The target is a GGDEF domain-containing protein from an Actinomycetota bacterium.

Target sequence: MATQEELSTDEARIAELKGQIDELRLENGTLRLQLDVLSSTDIVTGLPNTNGILQTLDSVVARHNRAGEAFGVMLVRVPAIATIGEHHGRAGVNDALRHAGALIAAGLRRLDMVGRLDDSAFLAVLPMLDEAGCDTVVTRLSKLLASVPMTFERDRLEMKPQITIALSAPGVDLGSQIIVGRVLEKSDEPGDDGVQIFKLSA

Starting antibody Fv, with VH and VL each numbered sequentially: VH: EVKLQQSGAELARPGTSVKLSCKASGYTSNFNSFQWIKQRPGQGLEWIGAVNPSIDETRFSQKFKGKATLTADKSSSTAYMQLSSLSSEDSAVYFCARLELLLEPRGTYGMAYWGQGTSVTVSA VL: DIVMTQSQKFMSTSIGDRVSITCKASQNEYSEVAWYQQKPGQSPKLLIYSATNRYTGVPDRFIGSESGTDFTLTISNMQSEDLADYFCQQIDLFAVAFGAGTKLELK

Predicted complex (target, then binder):
């Protein structure tokens, strides 16, 4: 038989448990939002986002460092996308990103992965790539982007790419973020007709 | 909804030419090329070539170089194929199709839209 | 030119069977593979693109698979409406090749 004090204690406990349930529901919602931010897919293009493409690069880098498998990292910049943003806003940028991203992905091998970095740049991870493979992928992407220009609100946009490729080298073990940093830095230098290919070094 | 409407059946004499058309409607894509495919009765599909009106580019299967001429009118979204020096071997159904970017799961392409076909009959 | 070899000209099958049609591609590094269905008097219809992806509205019983340069279209639980010609296709960005086709027939 419960006393008046025991019943009052039970009511206080029920109220405390209800408060804990409310706090857990809020925390659960916050964790779900955090998981959405860690998504690996770019909602504009449907390609991997920066996080997704870096995860792919981590895997390829690990195989290289462990077993010597060659790879390449390719940055593709399409300056025309920035131009469309100046005249046609976010909708124009998003359409140009979808157009360029789809063409870049279509020009790559099936084992290759490409993701979006920002409003004008894409990063591709190219397993088992050598110098001849670089020439092939550059030629294919340049021809594809030239052969399928974009039109937005009567403006014709030529998607001329700027391509920078870093090749792995035997015995050169670097982390993914260092590799991306070097590709980005190299891309700021003048290239030969918009194309730069270099080997990674310690 | 994308539709490809092809021109009507052709009856032609050997040594002459015919010009087939394929009009796209219900579509505003910026990335498309018109493809042409031949199919003889009871036979398979043969790729003839493609025209991309956006950059005025044509490509042909080696077999059809000199036989087919591909052109397009961007303003009317219409592609044309002229077949020259017709012979009985040119009697077939000719399809047009559009090469489309299929963005999902990622950038790839396929021929999702086909015209109804145009029958060409070459008889002496 | 790229080449797509589809050596099965005819296949006899029964309603409810599992049917597999195979093709061999000349190159696999940069090419895409697609599968088409064609019924008499009709235009081809896209079934599978990028070797394994079903196009919109294609029933789950159509399954695309690949191993190296070998590509397979499998129909699980074959239905009467699946009696048709089937074509594989290899697409490089600059060239297209179709297989010779396979006609599915009832036993």
């Amino acid at each position: 038989m419960a006393t008046q004090e025991e019943l009052s204690t039970d009511e206080a406990r029920i109220a405390e448990l209800k408060g804990q349930i409310d706090e857990l529901r809020l925390e659960n919602g916050t964790l779900r939002l955090q998981l959405d931010v860690l998504s690996s897919t770019d909602i504009v293009t449907g390609l991997p986002n920066t996080n997704g493409i870096l995860q792919t690069l981590d895997s390829v880098v690990a195989r290289h460092n462990r077993a010597g498998e060659a790879f390449g990292v390719m940055l593709v910049r399409v300056p025309a996308i920035a131009t469309i943003g100046e005249h046609h806003g976010r909708a124009g940028v998003n359409d140009a990103l979808r157009h360029a991203g789809a063409l870049i992905a279509a020009g790559l091998r099936r084992l290759d992965m490409v993701g979006r970095l920002d409003d004008s740049a894409f990063l591709a991870v190219l397993p088992m790539l050598d110098e001849a493979g670089c020439d092939t992928v550059v030629t294919r992407l340049s021809k594809l982007l030239a052969s399928v220009p974009m039109t937005f609100e009567r403006d014709r946009l030529e998607m001329k790419p700027q391509i920078t490729i870093a090749l792995s080298a035997p015995g050169v073990d670097l982390g993914s973020q260092i590799i991306v940093g070097r590709v980005l830095e190299k891309s700021d230098e003048p290239g030969d007709d918009g194309v730069q290919i270099f080997k990674l070094s310690a | 909804e994308v539709k490809l409407q092809q021109s009507g059946a052709e009856l032609a004499r050997p040594g002459t030419s015919v010009k087939l058309s394929c009009k796209a409607s219900g579509y505003t894509s910026n990335f498309n090329s018109f493809q042409w495919i031949k199919q003889r009765p009871g036979q398979g599909l043969e790729w003839i070539g493609a025209v991309n009106p956006s950059i005025d580019e044509t490509r042909f299967s080696q077999k059809f170089k000199g036989k087919a001429t591909l052109t397009a009118d961007k303003s009317s979204s219409t592609a044309y194929m002229q077949l020259s020096s017709l012979s009985s071997e040119d009697s077939a159904v000719y399809f047009c199709a559009r090469l489309e970017l299929l963005l999902e799961p990622r950038g790839t392409y396929g021929m999702a839209y086909w015209g109804q076909g145009t029958s060409v009959t070459v008889s002496a | 030119d790229i080449v797509m070899t589809q050596s099965q000209k005819f296949m006899s099958t029964s309603i409810g069977d599992r049917v597999s049609i195979t093709c061999k591609a000349s190159q696999n590094e940069y090419s895409e593979v697609a599968w088409y269905q064609q019924k008499p008097g009709q235009s081809p219809k896209l079934l599978i693109y990028s070797a394994t992806n079903r196009y919109t509205g294609v029933p789950d019983r159509f399954i695309g698979s690949e191993s190296g340069t070998d590509f397979t279209l499998t129909i699980s639980n074959m239905q009467s409406e699946d009696l048709a010609d089937y074509f594989c296709q290899q697409i490089d960005l600059f060239a297209v090749a179709f297989g010779a086709g396979t006609k599915l027939e009832l036993k």

All structures and binding effects described here are predicted by computation, and none has been measured experimentally.

Mutant 1, VH E57T, is predicted to diminish binding sharply. E57, in CDR-H2, has no steady contact with the target in the starting design, yet with threonine in its place the antibody cannot be positioned reliably. The contacts do not explain so large an effect, although removing a negative charge could matter beside a surface rich in arginine and lysine. The starting design remains the baseline.

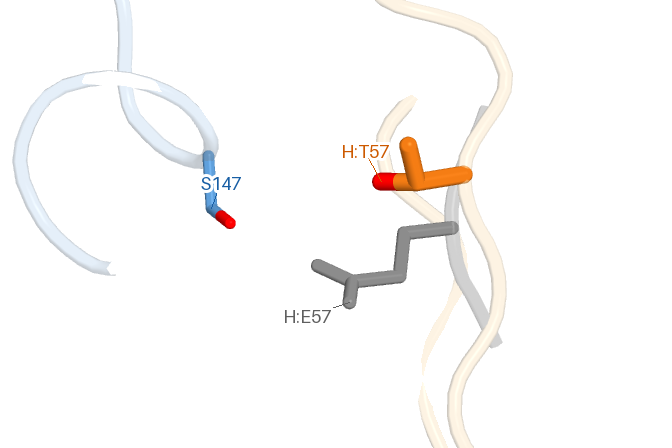
VH E57T near target S147, with the old side chain in gray, the new one in orange and target residues in blue. These views use one predicted model apiece and draw its polar contacts as dashes; a bond that most other predictions lack is treated as absent in the text.

Mutant 2, VH L101I + VL L93I, is expected to enhance affinity. In CDR-H3, VH L101 packs against target L103, which the isoleucine only grazes. In CDR-L3, either side chain at VL 93 rests on target R140 and L144. VL E32 also gains a contact with target R110. Isoleucine is as hydrophobic as leucine but branches closer to the backbone, so the gain may reflect a subtle change of fit. Neither edit can be credited alone, and both enter the baseline.

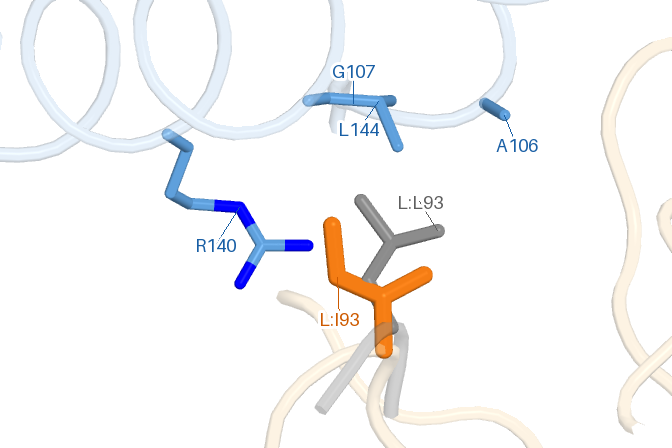
VL L93I with target A106, G107, R140 and L144.

With mutant 3, VH G107L + VL Y30D, the modelled interface deteriorates severely. VL Y30, in CDR-L1, lies across target G107, L108, R109, T136 and R140, while VH G107, in CDR-H3, lightly brushes target A102, A105 and A106. The mutant has no dependable binding pose. Aspartate might suit the nearby arginines in charge, but it lacks the ring's broad packing surface, and leucine may crowd the space beside the target helix. Either could be responsible, and neither is kept.

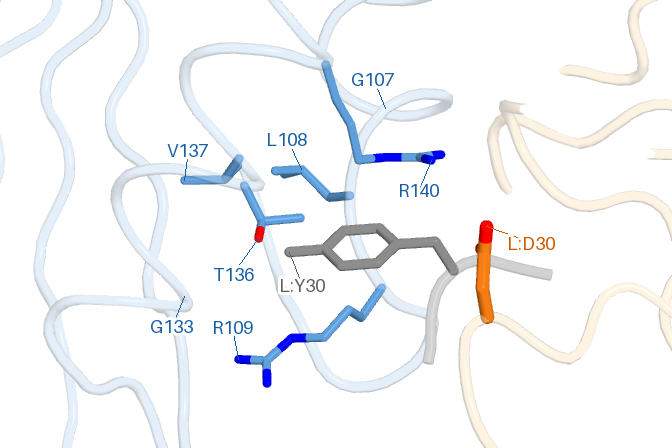
VL Y30D, overlaid on the baseline pose, with target residues including L108, R109, T136 and R140.

Mutant 4, VL Y30F + VL S50G, is expected to reduce affinity. Phenylalanine still packs on target L108, R109 and R140 but loses G107 and T136, and glycine gives up the faint contact of CDR-L2 with target R110. Elsewhere, VL E32 leaves R110 while VL E29 gains a backbone hydrogen bond to it, and VH S54 and I101 settle against target S147 and L103, respectively. The ring appears sufficient to hold the pose, and the tyrosine hydroxyl may improve the fit, though the glycine edit clouds that inference. The baseline stands.

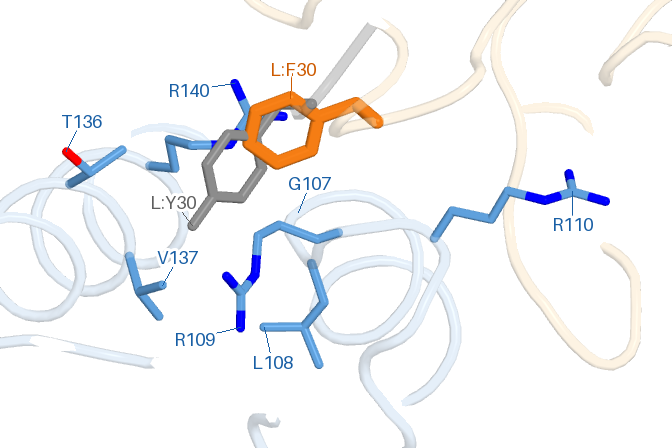
VL Y30F with target residues including G107, L108, R109, T136 and R140.

Mutant 5, VL Y30S, is predicted to diminish binding drastically. Serine retains a hydroxyl but is too short to span the target loop at G107 to R109 and reach T136 and R140, and no reliable pose emerges. This single edit isolates the importance of the tyrosine. Together with the phenylalanine result, it suggests that the large aromatic surface anchors the antibody. Y30 stays.

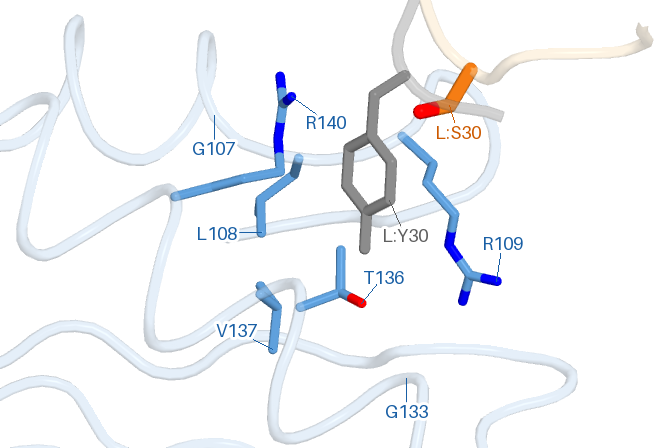
VL Y30S, overlaid on the baseline pose, with target residues including L108, R109, T136 and R140.

Mutant 6, VH S54F + VL D92E, leaves predicted binding about the same. In CDR-H2, a backbone hydrogen bond between VH S54 and target R156 gives way to phenylalanine packing on P149 and R156. In CDR-L3, glutamate preserves the salt bridge that VL D92 makes with target R140. The contact of VL E32 with target R110 disappears. The gains and losses may simply balance, and the baseline is unchanged.

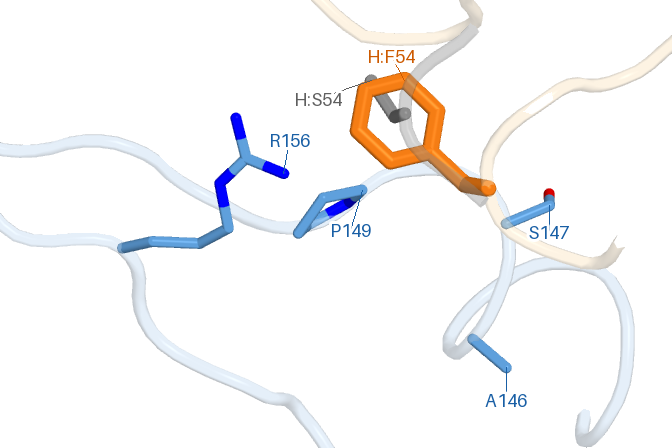
VH S54F with target A146, S147, P149 and R156.

In mutant 7, VH G110L, the modelled interface improves. Neither glycine nor leucine at this CDR-H3 position makes steady contact with the target. The changes lie elsewhere: VH N30 now packs on target V148, and VH I101 and VH L103 both pack on target L103, while VL E32 loses target R110. Replacing a flexible glycine may restrain the loop in a useful shape, an indirect effect that the contacts alone cannot establish. G110L joins the baseline.

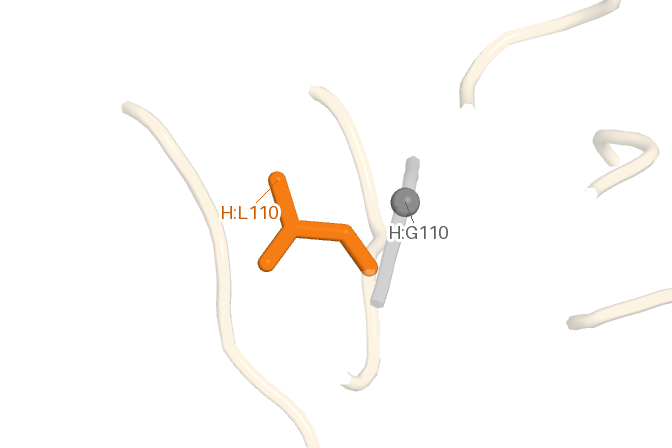
VH G110L, with no target residue close enough to be drawn.

Mutant 8, VH N30M, has little effect on expected affinity. Asparagine and methionine at this CDR-H1 position both pack on target V148. A hydrophobic side chain looks like a natural partner for valine, but methionine finds no additional partner, and any benefit may be offset by its flexibility. The baseline keeps N30.

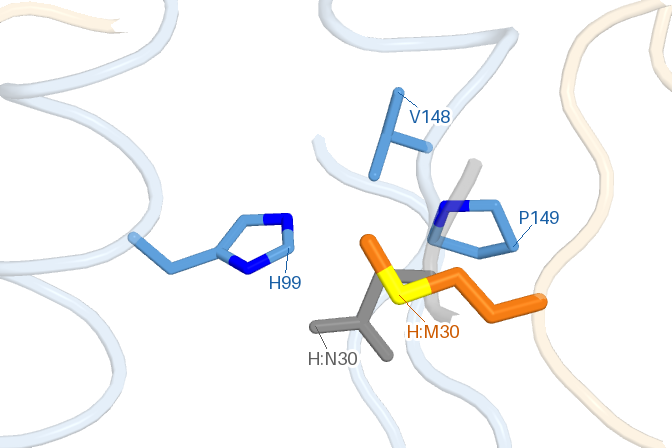
VH N30M with target H99, V148 and P149.

Mutant 9, VH E104N, is predicted to boost binding. The glutamate in CDR-H3 has no steady partner, and the asparagine only skims target A102. Meanwhile, VH N30 loses target V148, VH N52 loses its hydrogen bond to target S147, and VH L103 loses target L103. These contacts do not account for the gain. A small, neutral polar residue may suit the loop better than an unpaired charge. The edit is carried forward.

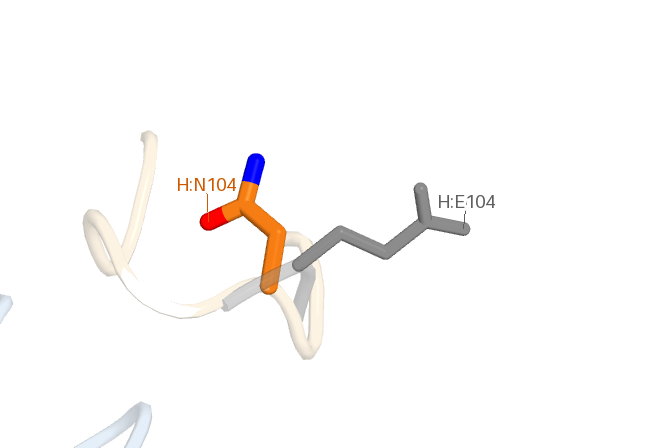
VH E104N, with no target residue near enough to appear.

For mutant 10, VH N104R + VL I93L, the modelled interface deteriorates. Arginine loses the slight contact with target A102 and adds positive charge near an already basic surface. Restoring leucine at VL 93 keeps the packing on target L144 but drops R140. VH L103 regains target L103, which evidently does not compensate. The two edits cannot be separated, and the baseline retains asparagine and isoleucine.

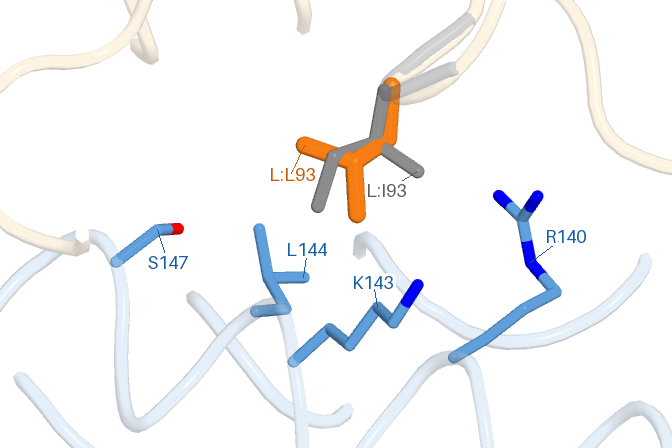
VL I93L with target R140, K143, L144 and S147.

Mutant 11, VH I101L + VL N28G, is expected to reduce affinity. Leucine packs on target L103, as isoleucine does, while glycine removes a marginal contact between CDR-L1 and target R110. VH Y109 also loses its hydrogen bond to the backbone of target A106. The leucine may shift CDR-H3, or the glycine may loosen the loop that carries VL Y30. Both edits are set aside.

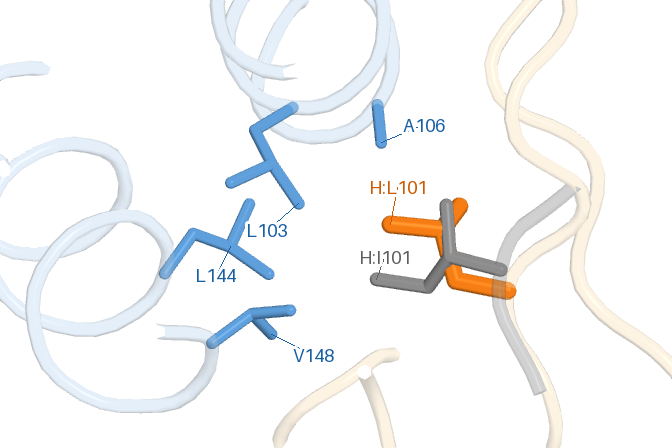
VH I101L with target L103, A106, L144 and V148.

Mutant 12, VH S54N + VH L103I, is predicted to boost binding. In the baseline, VH S54 makes only glancing contact with target S147, P149 and R156. The longer asparagine forms a hydrogen bond to the backbone of S147 and packs on P149, a plausible fit where a helix ends and backbone groups become accessible. At VH 103, leucine packs only on target A102, whereas isoleucine also meets R98 and H99 along the same helix. Either edit or both may supply the gain, and the pair enters the baseline.

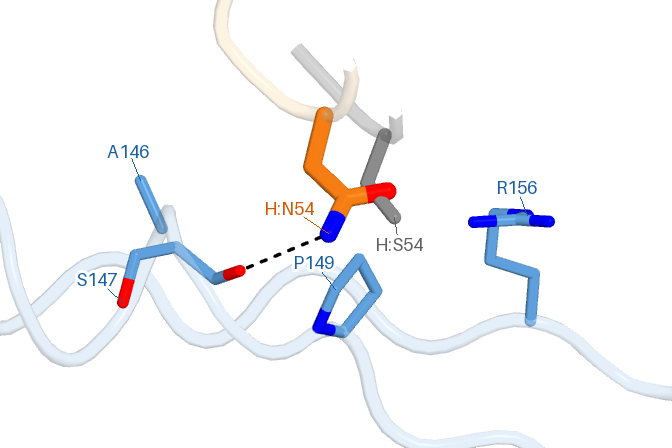
VH S54N with target A146, S147, P149 and R156.

With mutant 13, VH N32K + VH L102Y, expected affinity falls. VH N32, in CDR-H1, forms a hydrogen bond with target S147, but the long, charged lysine finds no steady partner. Tyrosine at VH 102 does no more than brush target A102, just as leucine does. VL Y30 picks up target G107. The lost hydrogen bond is the most visible cost, though the tyrosine may also contribute. The baseline holds.

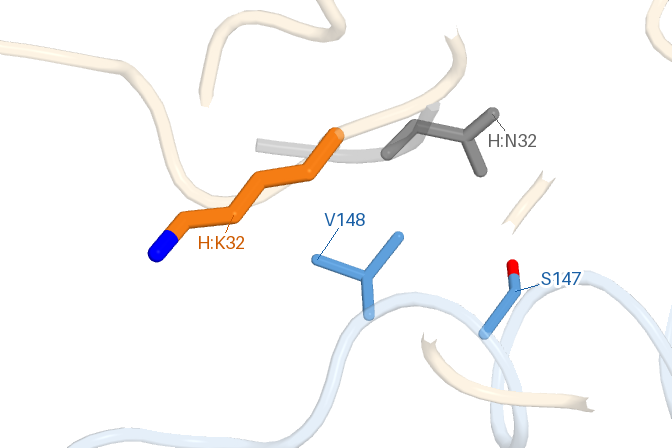
VH N32K with target S147 and V148.

Mutant 14, VH E57V, is predicted to diminish binding. In the present baseline, E57 forms a salt bridge with target K143, whereas valine has no steady contact. Threonine and valine are both short, branched and uncharged, and both fare worse than glutamate, which suggests that this position needs reach and negative charge. E57 is retained.

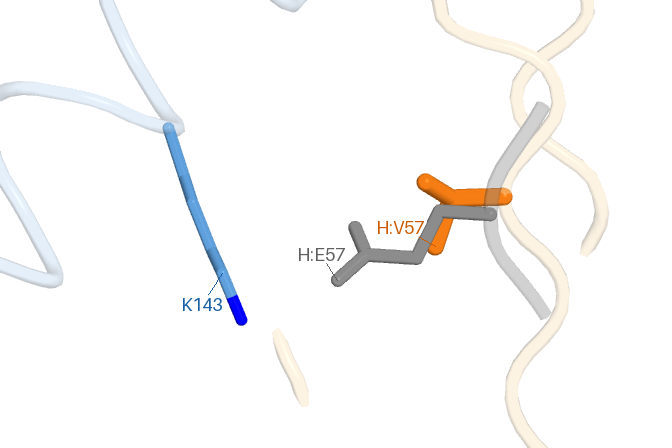
VH E57V with target K143.

The modelled interface deteriorates in mutant 15, VH E57V + VL F94L. The salt bridge to target K143 is again lost. In CDR-L3, VL F94 packs on target R140 and K143, but leucine scarcely reaches R140. A flat ring probably covers these long side chains better. However, E57V is unfavorable by itself, so the cost of F94L remains uncertain. Neither edit is adopted.

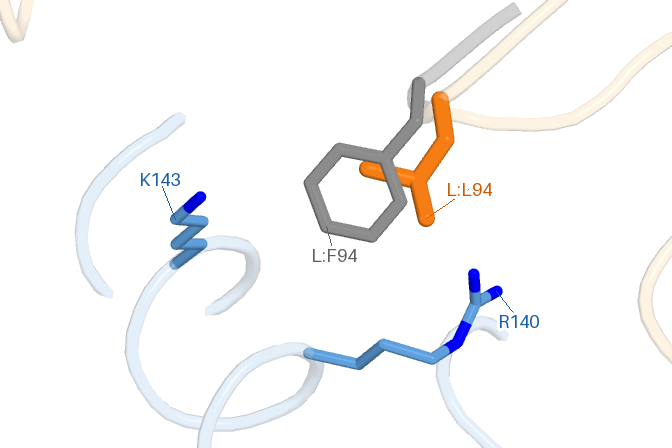
VL F94L with target R140 and K143.

Mutant 16, VH N104Y + VL Y30Q, is expected to reduce affinity greatly. The baseline has VH N104 just touching target A102 and VL Y30 packed on target L108, R109, T136 and R140, but the mutant cannot be placed with confidence. Glutamine is longer than serine or aspartate, yet it too lacks a ring. This fits the need for an aromatic anchor, although the added bulk at VH 104 could share the blame. The baseline is kept.

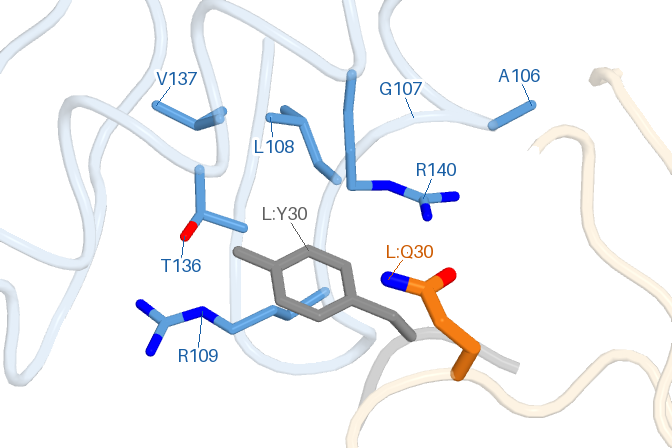
VL Y30Q with target residues including L108, R109, T136 and R140.

Mutant 17, VL D92E, leaves the modelled interface about as good as before. Both acids form a salt bridge with target R140, and VH N52 gains a hydrogen bond to the backbone of target S147 without a clear overall benefit. The flexible arginine appears to accommodate either length of side chain. D92 remains in the baseline.

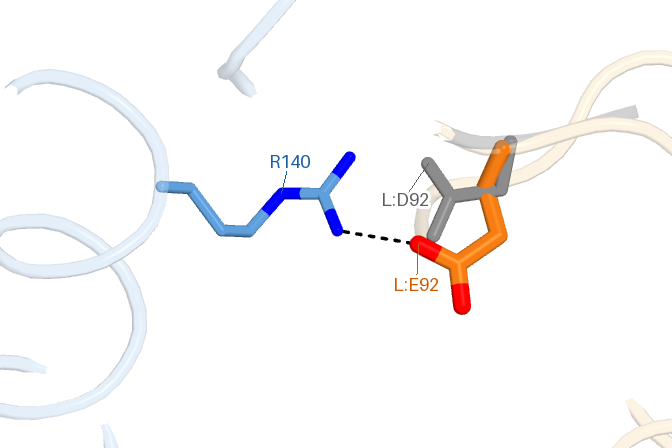
VL D92E with target R140.

The best design overall is mutant 12, which carries VH S54N + L101I + L103I + E104N + G110L and VL L93I. It is predicted to bind far better than the starting antibody, and its interface is modelled with confidence.

Final sequence: VH: EVKLQQSGAELARPGTSVKLSCKASGYTSNFNSFQWIKQRPGQGLEWIGAVNPNIDETRFSQKFKGKATLTADKSSSTAYMQLSSLSSEDSAVYFCARLEILINPRGTYLMAYWGQGTSVTVSA VL: DIVMTQSQKFMSTSIGDRVSITCKASQNEYSEVAWYQQKPGQSPKLLIYSATNRYTGVPDRFIGSESGTDFTLTISNMQSEDLADYFCQQIDIFAVAFGAGTKLELK

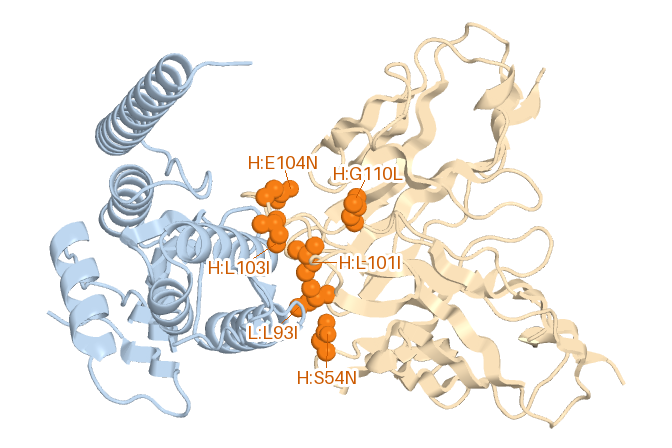
The whole final complex, with the target in pale blue, the antibody in pale orange and side chains that differ from the start as orange spheres.

Against this target, the predictions most clearly favor an aromatic residue at VL 30, preferably tyrosine, lying across target L108, R109, T136 and R140. Around it, acidic side chains meet the target's positive charges: VL E29 pairs with R109, framework VL E66 with R110, aspartate or glutamate at VL 92 with R140, and VH E57 with K143. Hydrophobic packing comes from VL I93 on target L144, VL F94 on R140 and K143, and VH I55 on A146 and S147. Along the helix from target R98 to A106, the favored design presents isoleucines at VH 101 and 103, with VH Y109 packing on A106 and hydrogen bonding to its backbone. Asparagines at VH 32 and 54 supply hydrogen bonds to target S147. The support for several of these choices comes only from paired edits or modelled contacts.

Within CDR-H3, the predictions also favor leucine over glycine at VH 110 and asparagine over glutamate at VH 104, although these positions have little or no contact with the target. They argue against losing the ring at VL 30 or the acid at VH 57, and more tentatively against new positive charges at VH 32 and 104 or added bulk at VH 107. VH R59, K74 and R106 still sit near the like charges of target K143, R156 and R110, respectively, and whether replacing them would help is untested.